# Reshaping a minibinder interface against a GntR family regulator

The target was a DNA-binding transcriptional regulator of the GntR family, from Pseudomonadota.

Target sequence: MTATKSTATKSSMSAEVADKIRDAIINAAFDFGEALSEENLAAAFDVSRTPIREALNLLQLEGLVNIVPKSGTYVFTPSLEDIIELCEYRACLELQAAELSAMRNPLNLAAALERLLGQMEQAVHDGDIRIYGQLDTQYHLAFLENAGNRYLMQGYRMIMGRVATLRTQLALHAKNEPKRSMHDHAMMIQLIRENKISRLKTVLWTHIMRTSDNFMQAFQDNPIKPLTQKEVVRRKLQQGGAL

Its site was a helical surface where charged side chains, including Arg180, Asp184, Arg199, Arg210 and Asp213, lay among the less polar Met187, Val203, Trp205 and Met209. The binder, a 94-residue miniprotein, met this surface with its first two helices.

Starting binder sequence: NFERYIDEFEEVLAEFLELYEEARFNGASREFLRGLREYIYRVYRIMQRLQDLYENGEEFDEEEAEEILRSFRERLKAFKRELYRYIERRRRRR

Co-folded model of the target and the binder:
Amino acid sequence: MTATKSTATKSSMSAEVADKIRDAIINAAFDFGEALSEENLAAAFDVSRTPIREALNLLQLEGLVNIVPKSGTYVFTPSLEDIIELCEYRACLELQAAELSAMRNPLNLAAALERLLGQMEQAVHDGDIRIYGQLDTQYHLAFLENAGNRYLMQGYRMIMGRVATLRTQLALHAKNEPKRSMHDHAMMIQLIRENKISRLKTVLWTHIMRTSDNFMQAFQDNPIKPLTQKEVVRRKLQQGGAL
Amino acid sequence: NFERYIDEFEEVLAEFLELYEEARFNGASREFLRGLREYIYRVYRIMQRLQDLYENGEEFDEEEAEEILRSFRERLKAFKRELYRYIERRRRRR
């Protein structure tokens, strides 16, 4: 049931628009480098252009879009250096969070990861790449949620959108081997229960860096290109079929 | 003997990880660091395979494992030599 939502302020509407565009980027409804039309977005959301501009400014602060004066607004396009640097920063934050969470809240952490592992197994069985990516994001976020350090979580939030977008693109456009990732996920739960924190950190580091290196290899083999306007229209017609 | 080989591969993995951190601290190139990571992934994959075989009650080829260990140790020495040359060149410049 879709409820009609009454928004009382312009900033509330801008936040809702930003959330929806962010989710669209993360779930690869827009490709890297795709031009975003303020007019089309305003029409799609049935709002004026002001809340759209405000939403796009928020998304630029998060690094998800680039507003280029006199040219337009574009979904971010990661360079090879962006992928490397985001992965290094992600590893820094997640490794510390894994250590803290395993020391401070091992039972809550293990329980959360077990529930997620079961759901991830079902997503792999169903071939549901997008659900798997969402669950993988929640799996890694569980370390931050159980670390007992709000500043670590705050720092992680600054990069979560870009990390999640890269994860989805790897799953959709590169050969992804979820069996290896599922082995890592299962092993980390066991290591938490056995209180083997040094081994936990090694498995997590290897997991993070391997998936990033696989994405970088796929990027070099098949560089991500912005779609032309004709290609965008053609794909939407092919995806919609009856529309 | 699975335990012996798992222990030996763990030792090799630890040496690669130490070298990786030393290389990173000394500003080694991204290509050098990627090369180290690739070997770290290979050691880790072999350890996972050995663990799986052990849990399933299966056998492994000990002579193959010994040859792989020797290969990793030789590659580790090569990475160390390359890193030391890099560090020495930087010290001589400044």
């Amino acid at each position: 049931m879709t409820a009609t939502k009454s928004t009382a302020t312009k900033s509330s509407m801008s936040a809702e628009v930003a959330d929806k565009i962010r989710d669209a980027i993360i779930n690869a409804a827009f490709d890297f480098g795709e031009a975003l039309s303020e007019e089309n977005l305003a029409a799609a959301f049935d709002v004026s252009r002001t809340p759209i501009r405000e939403a796009l400014n928020l998304l630029q602060l998060e690094g998800l879009v680039n507003i280029v004066p006199k040219s337009g607004t574009y979904v971010f396009t990661p360079s090879l250096e962006d992928i490397i640097e985001l992965c290094e920063y992600r590893a820094c934050l997640e490794l510390q969070a894994a250590e803290l969470s395993a020391m401070r809240n091992p039972l809550n952490l293990a329980a959360a990861l077990e529930r997620l592992l079961g759901q991830m197994e079902q997503a792999v069985h169903d071939g549901d790449i997008r659900i798997y990516g969402q669950l993988d994001t929640q799996y890694h976020l569980a370390f931050l949620e159980n670390a007992g350090n709000r500043y670590l979580m705050q720092g992680y939030r600054m990069i979560m959108g870009r990390v999640a977008t890269l994860r989805t693109q790897l799953a959709l456009h590169a050969k992804n081997e979820p069996k290896r990732s599922m082995h890592d996920h299962a092993m980390m739960i066991q290591l938490i229960r056995e209180n083997k924190i040094s081994r936990l950190k090694t498995v997590l580091w290897t997991h993070i860096m391997r998936t990033s290196d696989n994405f970088m290899q796929a990027f070099q083999d098949n560089p991500i290109k912005p779609l032309t306007q004709k290609e965008v229209v053609r794909r939407k017609l092919q995806q919609g079929g009856a529309l | 003997n699975f335990e012996r080989y798992i222990d030996e591969f763990e030792e090799v993995l630890a040496e690669f990880l130490e070298l990786y951190e030393e290389a990173r601290f000394n500003g080694a190139s991204r290509e050098f660091l990627r090369g180290l990571r690739e070997y770290i992934y290979r050691v880790y994959r072999i350890m996972q395979r050995l663990q799986d075989l052990y849990e399933n009650g299966e056998e492994f080829d000990e002579e193959e494992a010994e040859e792989i260990l020797r290969s990793f140790r030789e590659r580790l020495k090569a990475f160390k030599r390359e890193l030391y040359r890099y560090i020495e060149r930087r010290r001589r410049r400044r």

All structures and binding effects described here were computed rather than measured. Each mutant was built from the best design so far, called the incumbent, and compared with it.

## 1. Binder positions 40 and 45

I40G/R45N ranked worse than the starting design, which remained the incumbent. Binder Ile40 had rested on target Trp205, while binder Arg45 lay near the like-charged target Arg180. The mutant could not be placed with confidence. Glycine removes side-chain packing and tends to destabilize helices, which may have outweighed any relief from repulsion.

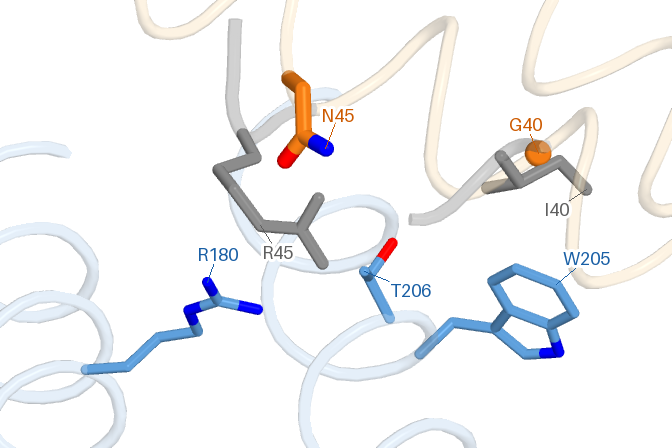
I40G/R45N near target Arg180, Trp205 and Thr206, with old side chains in gray, new ones in orange and target residues in blue. The close-ups each come from a single predicted structure, whose polar contacts are dashed; the description keeps to bonds found in a majority of the models.

## 2. Binder positions 10 and 41

E10F/Y41D brought a large predicted gain and became the incumbent. In helix 1, Phe10 replaced a salt bridge to target Arg199 with packing against that residue and Val203, while binder Asp7 took up the charge pairing. In helix 2, Tyr41 had packed and hydrogen-bonded around target Met209, Arg210 and Asp213; Asp41 instead formed salt bridges with target Arg180 and Arg210.

Binder Tyr44 also gained packing on target Asp184 and Met187, although binder Arg30 lost its bridge to target Glu85. Nonpolar burial and an acid between arginines were both plausible benefits, but their shares could not be separated.

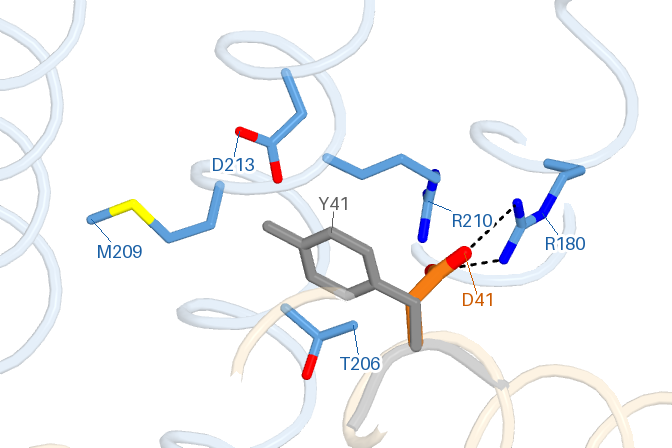
Y41D beside target Arg180, Thr206, Met209, Arg210 and Asp213.

## 3. Binder positions 34, 48 and 51

R34F/Q48M/Q51V outperformed the incumbent in silico and replaced it. Arg34 had by then no stable partner, whereas Phe34 lay against target Asp213. Met48 exchanged a hydrogen bond to target Asp184 for packing on His183 and Met187, and Val51, like its predecessor, only grazed Met187. Binder Tyr44 and Met47 lost their packing on that methionine, so the flexible, nonpolar Met48 may have served this patch in their place.

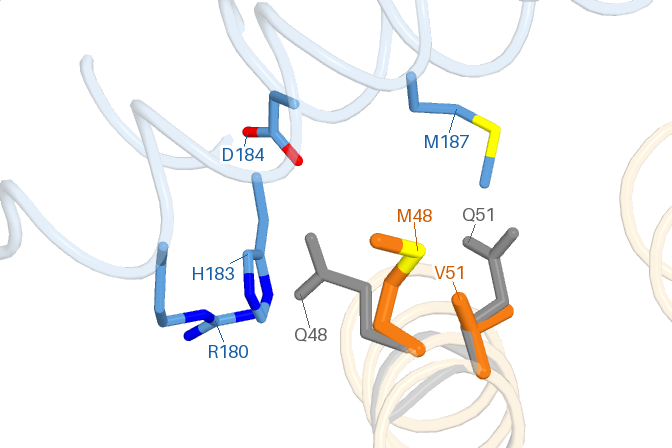
Q48M/Q51V with target Arg180, His183, Asp184 and Met187.

## 4. Binder positions 17, 20 and 52

L17R/Y20H/D52H ranked about level with the incumbent and was not kept. Arg17 and His20 both preserved packing on target Trp205, although Arg17 left target Thr202 and approached the like-charged Lys201. His52 gave up a marginal contact with target His183. Binder Phe10 and Arg37 also lost some packing, at no evident cost. The tryptophan apparently tolerated polar neighbors that could still lie against its ring.

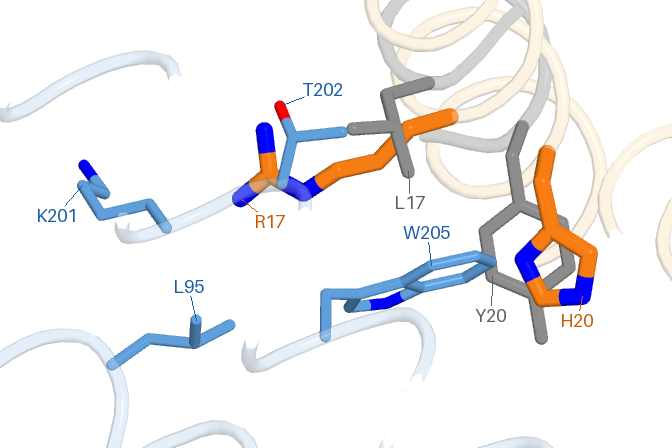
L17R/Y20H near target Leu95, Lys201, Thr202 and Trp205.

## 5. Binder positions 7, 10 and 45

D7W/F10V/R45M was far less likely to bind, by the model, and was discarded. No reliable pose emerged. Tryptophan could not reproduce the salt bridge from Asp7 to target Arg199, and valine was probably too short to cover target Arg199, Thr202 and Val203 as Phe10 had. Removing the charge of Arg45 beside target Arg180 did not compensate.

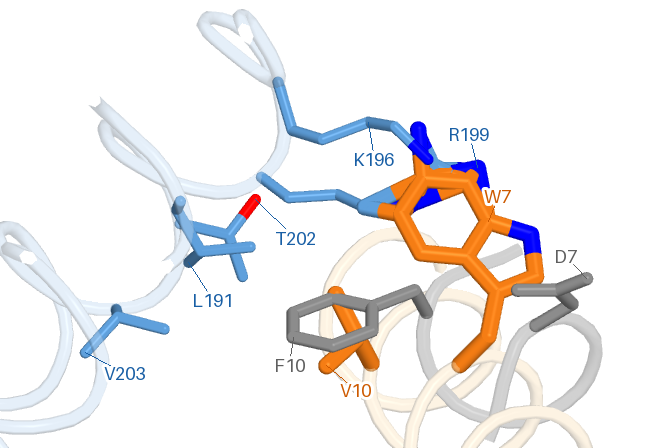
F10V and D7W with target Leu191, Lys196, Arg199, Thr202 and Val203.

## 6. Binder positions 41 and 44

A large predicted loss followed D41L/Y44R, leaving the incumbent in place. Asp41 had paired with target Arg180 and Arg210, while Tyr44 hydrogen-bonded to target Asp184 and packed on Val203 and Thr206. The new arrangement was uncertain, but removing an acid and adding a base near these arginines plausibly spoiled the charge match.

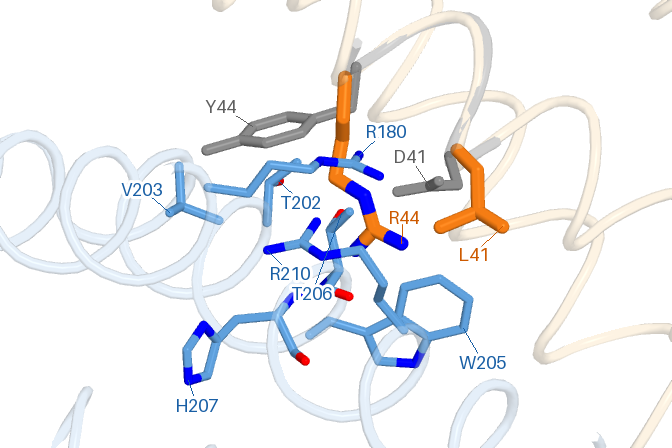
Y44R/D41L laid onto the earlier design's pose, near target Arg180, Val203, Thr206 and Arg210.

## 7. Binder positions 10, 34 and 48

F10E/F34S/M48V ranked far worse and was dropped. It yielded no trustworthy pose, having replaced side chains that packed on target Val203, Asp213 and Met187, respectively, with charged or shorter ones. Glu10 had been compatible with a pose in the starting design, so the combined loss of packing seemed a likelier cause than that residue alone.

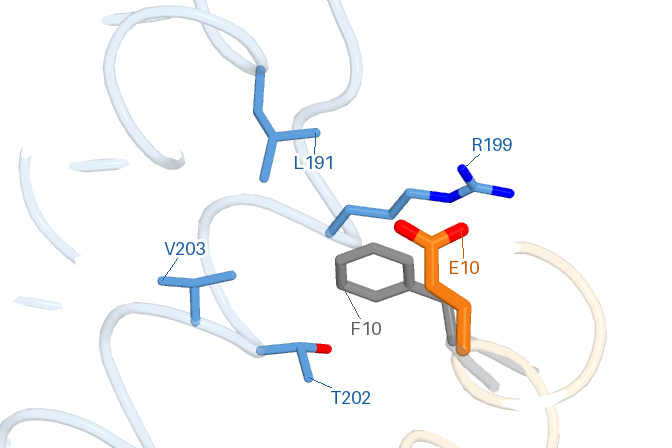
F10E laid onto the earlier design's pose, beside target Leu191, Arg199, Thr202 and Val203.

## 8. Binder positions 17, 30 and 48

L17F/R30Y/M48L underperformed by a wide margin in silico and was not adopted. Phe17 kept target Trp205 but lost Thr202. Tyr30 retained target Ile84 and reached Met216, but forfeited the salt bridge to Glu81. Branched Leu48 held target His183 without Met187. Binder Asp41 also lost target Arg180, and binder Phe10 lost Thr202, suggesting a disturbance across the interface.

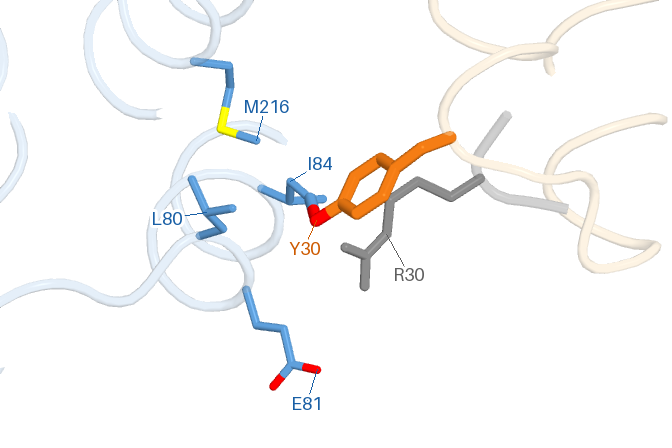
R30Y among target Leu80, Glu81, Ile84 and Met216.

## 9. Binder positions 24, 38 and 45

R24K/E38Q/R45S was more likely to bind, by the model, and took over as incumbent. Lys24 and Gln38 brushed target Glu88 and Asp213, respectively, where their predecessors had no steady contact. Ser45 barely reached target Arg180, against which Arg45 had pressed its positive charge. Reduced repulsion was a reasonable explanation, though unproven: neutral residues at position 45 had also appeared in poorer mutants, alongside other edits.

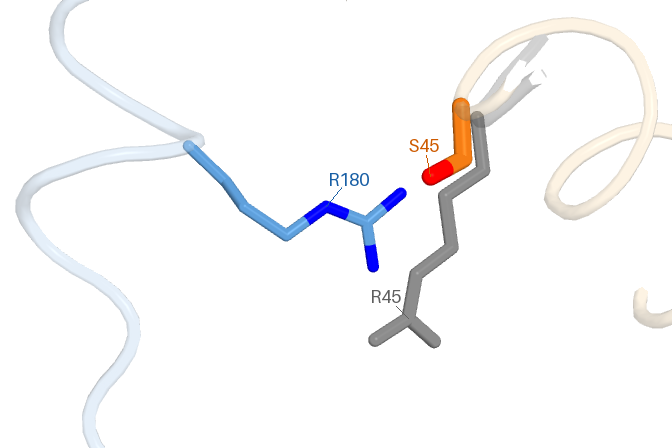
R45S next to target Arg180.

## 10. Binder positions 7, 13 and 17

With D7E/L13F/L17A came a large predicted loss, and the incumbent stood. Glu7 preserved the bridge to target Arg199, and Phe13 extended from target Thr202 to Val203 and Thr206, but Ala17 no longer reached target Trp205. Binder Phe10, Arg30 and Phe34 each lost packing. Adding bulk one turn away from where it was removed may have shifted the binder.

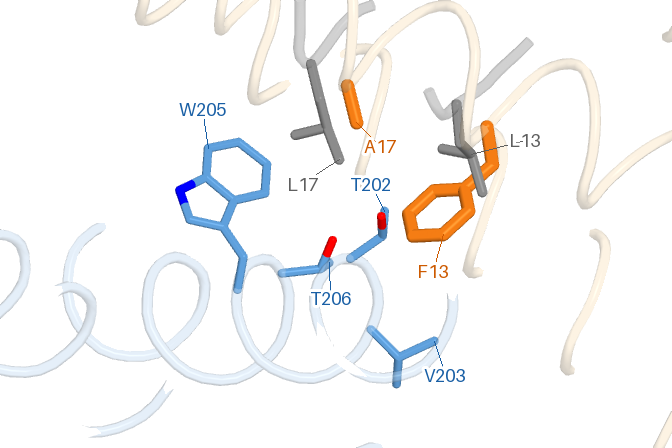
L13F/L17A against target Thr202, Val203, Trp205 and Thr206.

## 11. Binder positions 21, 37 and 41

E21L/R37K/D41E ranked far below the incumbent and was set aside. Lys37 kept its bridge to target Asp213, and Glu41 its bridges to target Arg180 and Arg210. Leu21 gained packing on target Trp205 as position 37 lost it. Elsewhere, binder Lys24 paired with target Glu88, but binder Arg30 left target Glu81 and Ile84, and binder Phe34 left Asp213. Side-chain length and shape may therefore have mattered as well as charge.

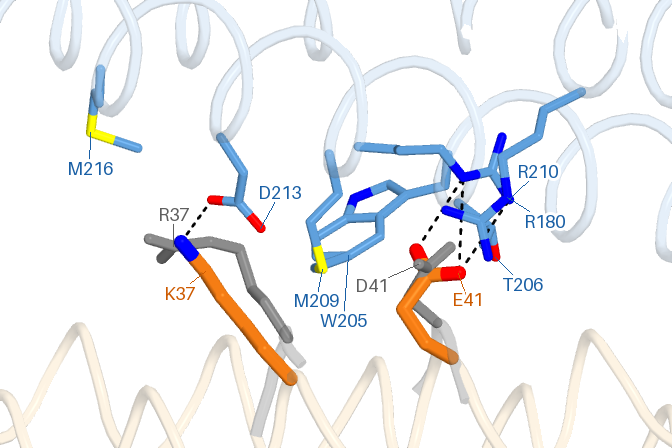
R37K/D41E with target Arg180, Trp205, Met209, Arg210 and Asp213.

## 12. Binder positions 37, 40 and 41

The model judged R37K/I40R/D41Y much less likely to bind, so it was not retained. Its placement was unresolved. Arg37 and Ile40 had both packed on target Trp205, and Tyr41 could not supply the salt bridges of Asp41. Extra positive charge near the target's arginines may have compounded these changes.

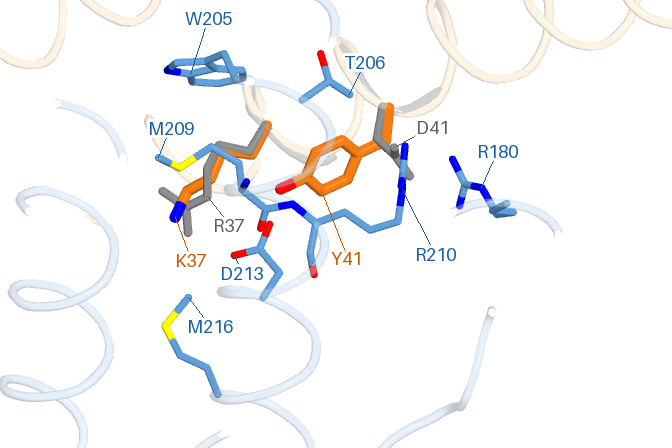
D41Y and R37K laid onto the earlier design's pose, near target Arg180, Trp205, Arg210 and Asp213.

## 13. Binder positions 10, 34 and 51

F10L/F34Y/V51T gave a large predicted loss and did not displace the incumbent. The original residues had packed on target Val203, Asp213 and Met187, respectively, and the mutant had no dependable pose. Leucine removed an aromatic face, while tyrosine and threonine added hydroxyls at packing sites; which mattered most was unclear.

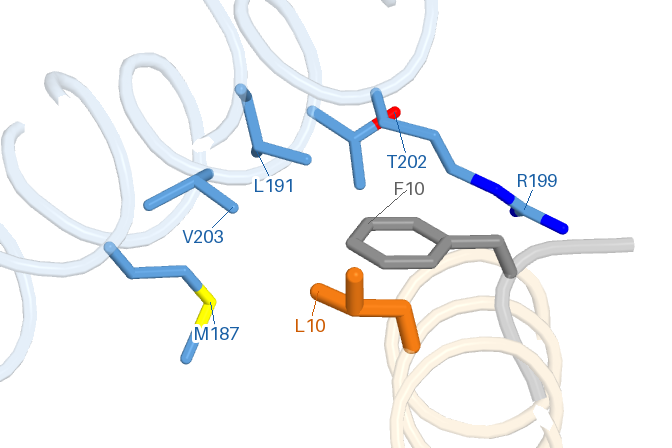
F10L near target Met187, Leu191, Arg199, Thr202 and Val203.

## 14. Binder positions 10, 17 and 55

F10L/L17M/E55R strongly underperformed in silico and was rejected. Leu10 touched target Met187 and Arg199 but lost Thr202 and Val203, and Met17 kept only target Trp205. Arg55 traded a faint contact with target Gln190 for one with His183. Binder Glu21, Lys24 and Met47 gained contacts, while binder Arg30, Phe34 and Arg37 lost packing. The recurrence of Leu10 in a poor mutant suggested that the phenylalanine ring helped seat helix 1.

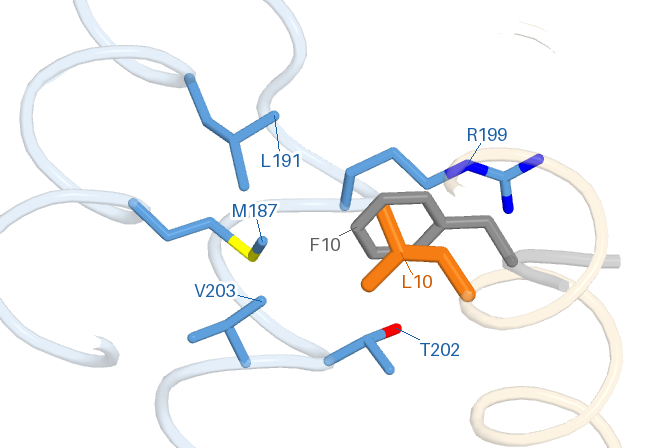
F10L with target Met187, Leu191, Arg199, Thr202 and Val203.

## 15. Binder positions 6, 14 and 90

I6V/A14E/R90L left the ranking essentially unchanged and was not carried forward. Position 6 still only skimmed target Arg199, and position 90, in helix 3, remained without a steady partner. Glu14 added a hydrogen bond to target Ser198, perhaps too exposed to water to contribute much.

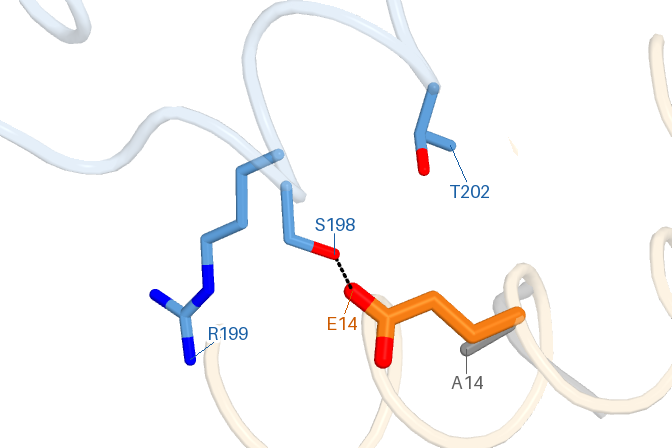
A14E beside target Ser198, Arg199 and Thr202.

## What the predictions favored

The best design was mutant 9, carrying E10F/R24K/R34F/E38Q/Y41D/R45S/Q48M/Q51V. It ranked far better than the start, with a confidently predicted interface.

Final binder sequence: NFERYIDEFFEVLAEFLELYEEAKFNGASREFLFGLRQYIDRVYSIMMRLVDLYENGEEFDEEEAEEILRSFRERLKAFKRELYRYIERRRRRR

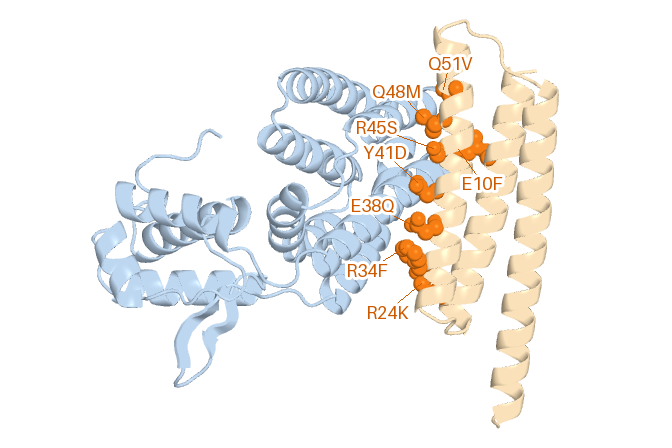
The final complex, with the target in pale blue, the binder in pale orange and side chains differing from the start as orange spheres.

Most edits were tested only in groups, so individual preferences remained inferences. On helix 1, the predictions favored an acid at position 7 for target Arg199, phenylalanine at 10 over target Thr202 and Val203, and side chains at 17 and 20 able to reach target Trp205, with Leu17 also covering Thr202.

On helix 2, they favored aspartate at 41 between target Arg180 and Arg210, and a small neutral residue at 45. Binder Arg30 and Arg37 answered target Glu81 and Asp213, while binder Tyr44 combined packing with a hydrogen bond to target Asp184. Nonpolar binder residues completed the interface: Phe34 on target Asp213, Ile40 on Trp205, and Met48 and Val51 on Met187.

The models argued against positive charge near the target's arginines, shrinking the main packing residues, and assuming that similar side chains were interchangeable at positions 10, 37, 41 and 48.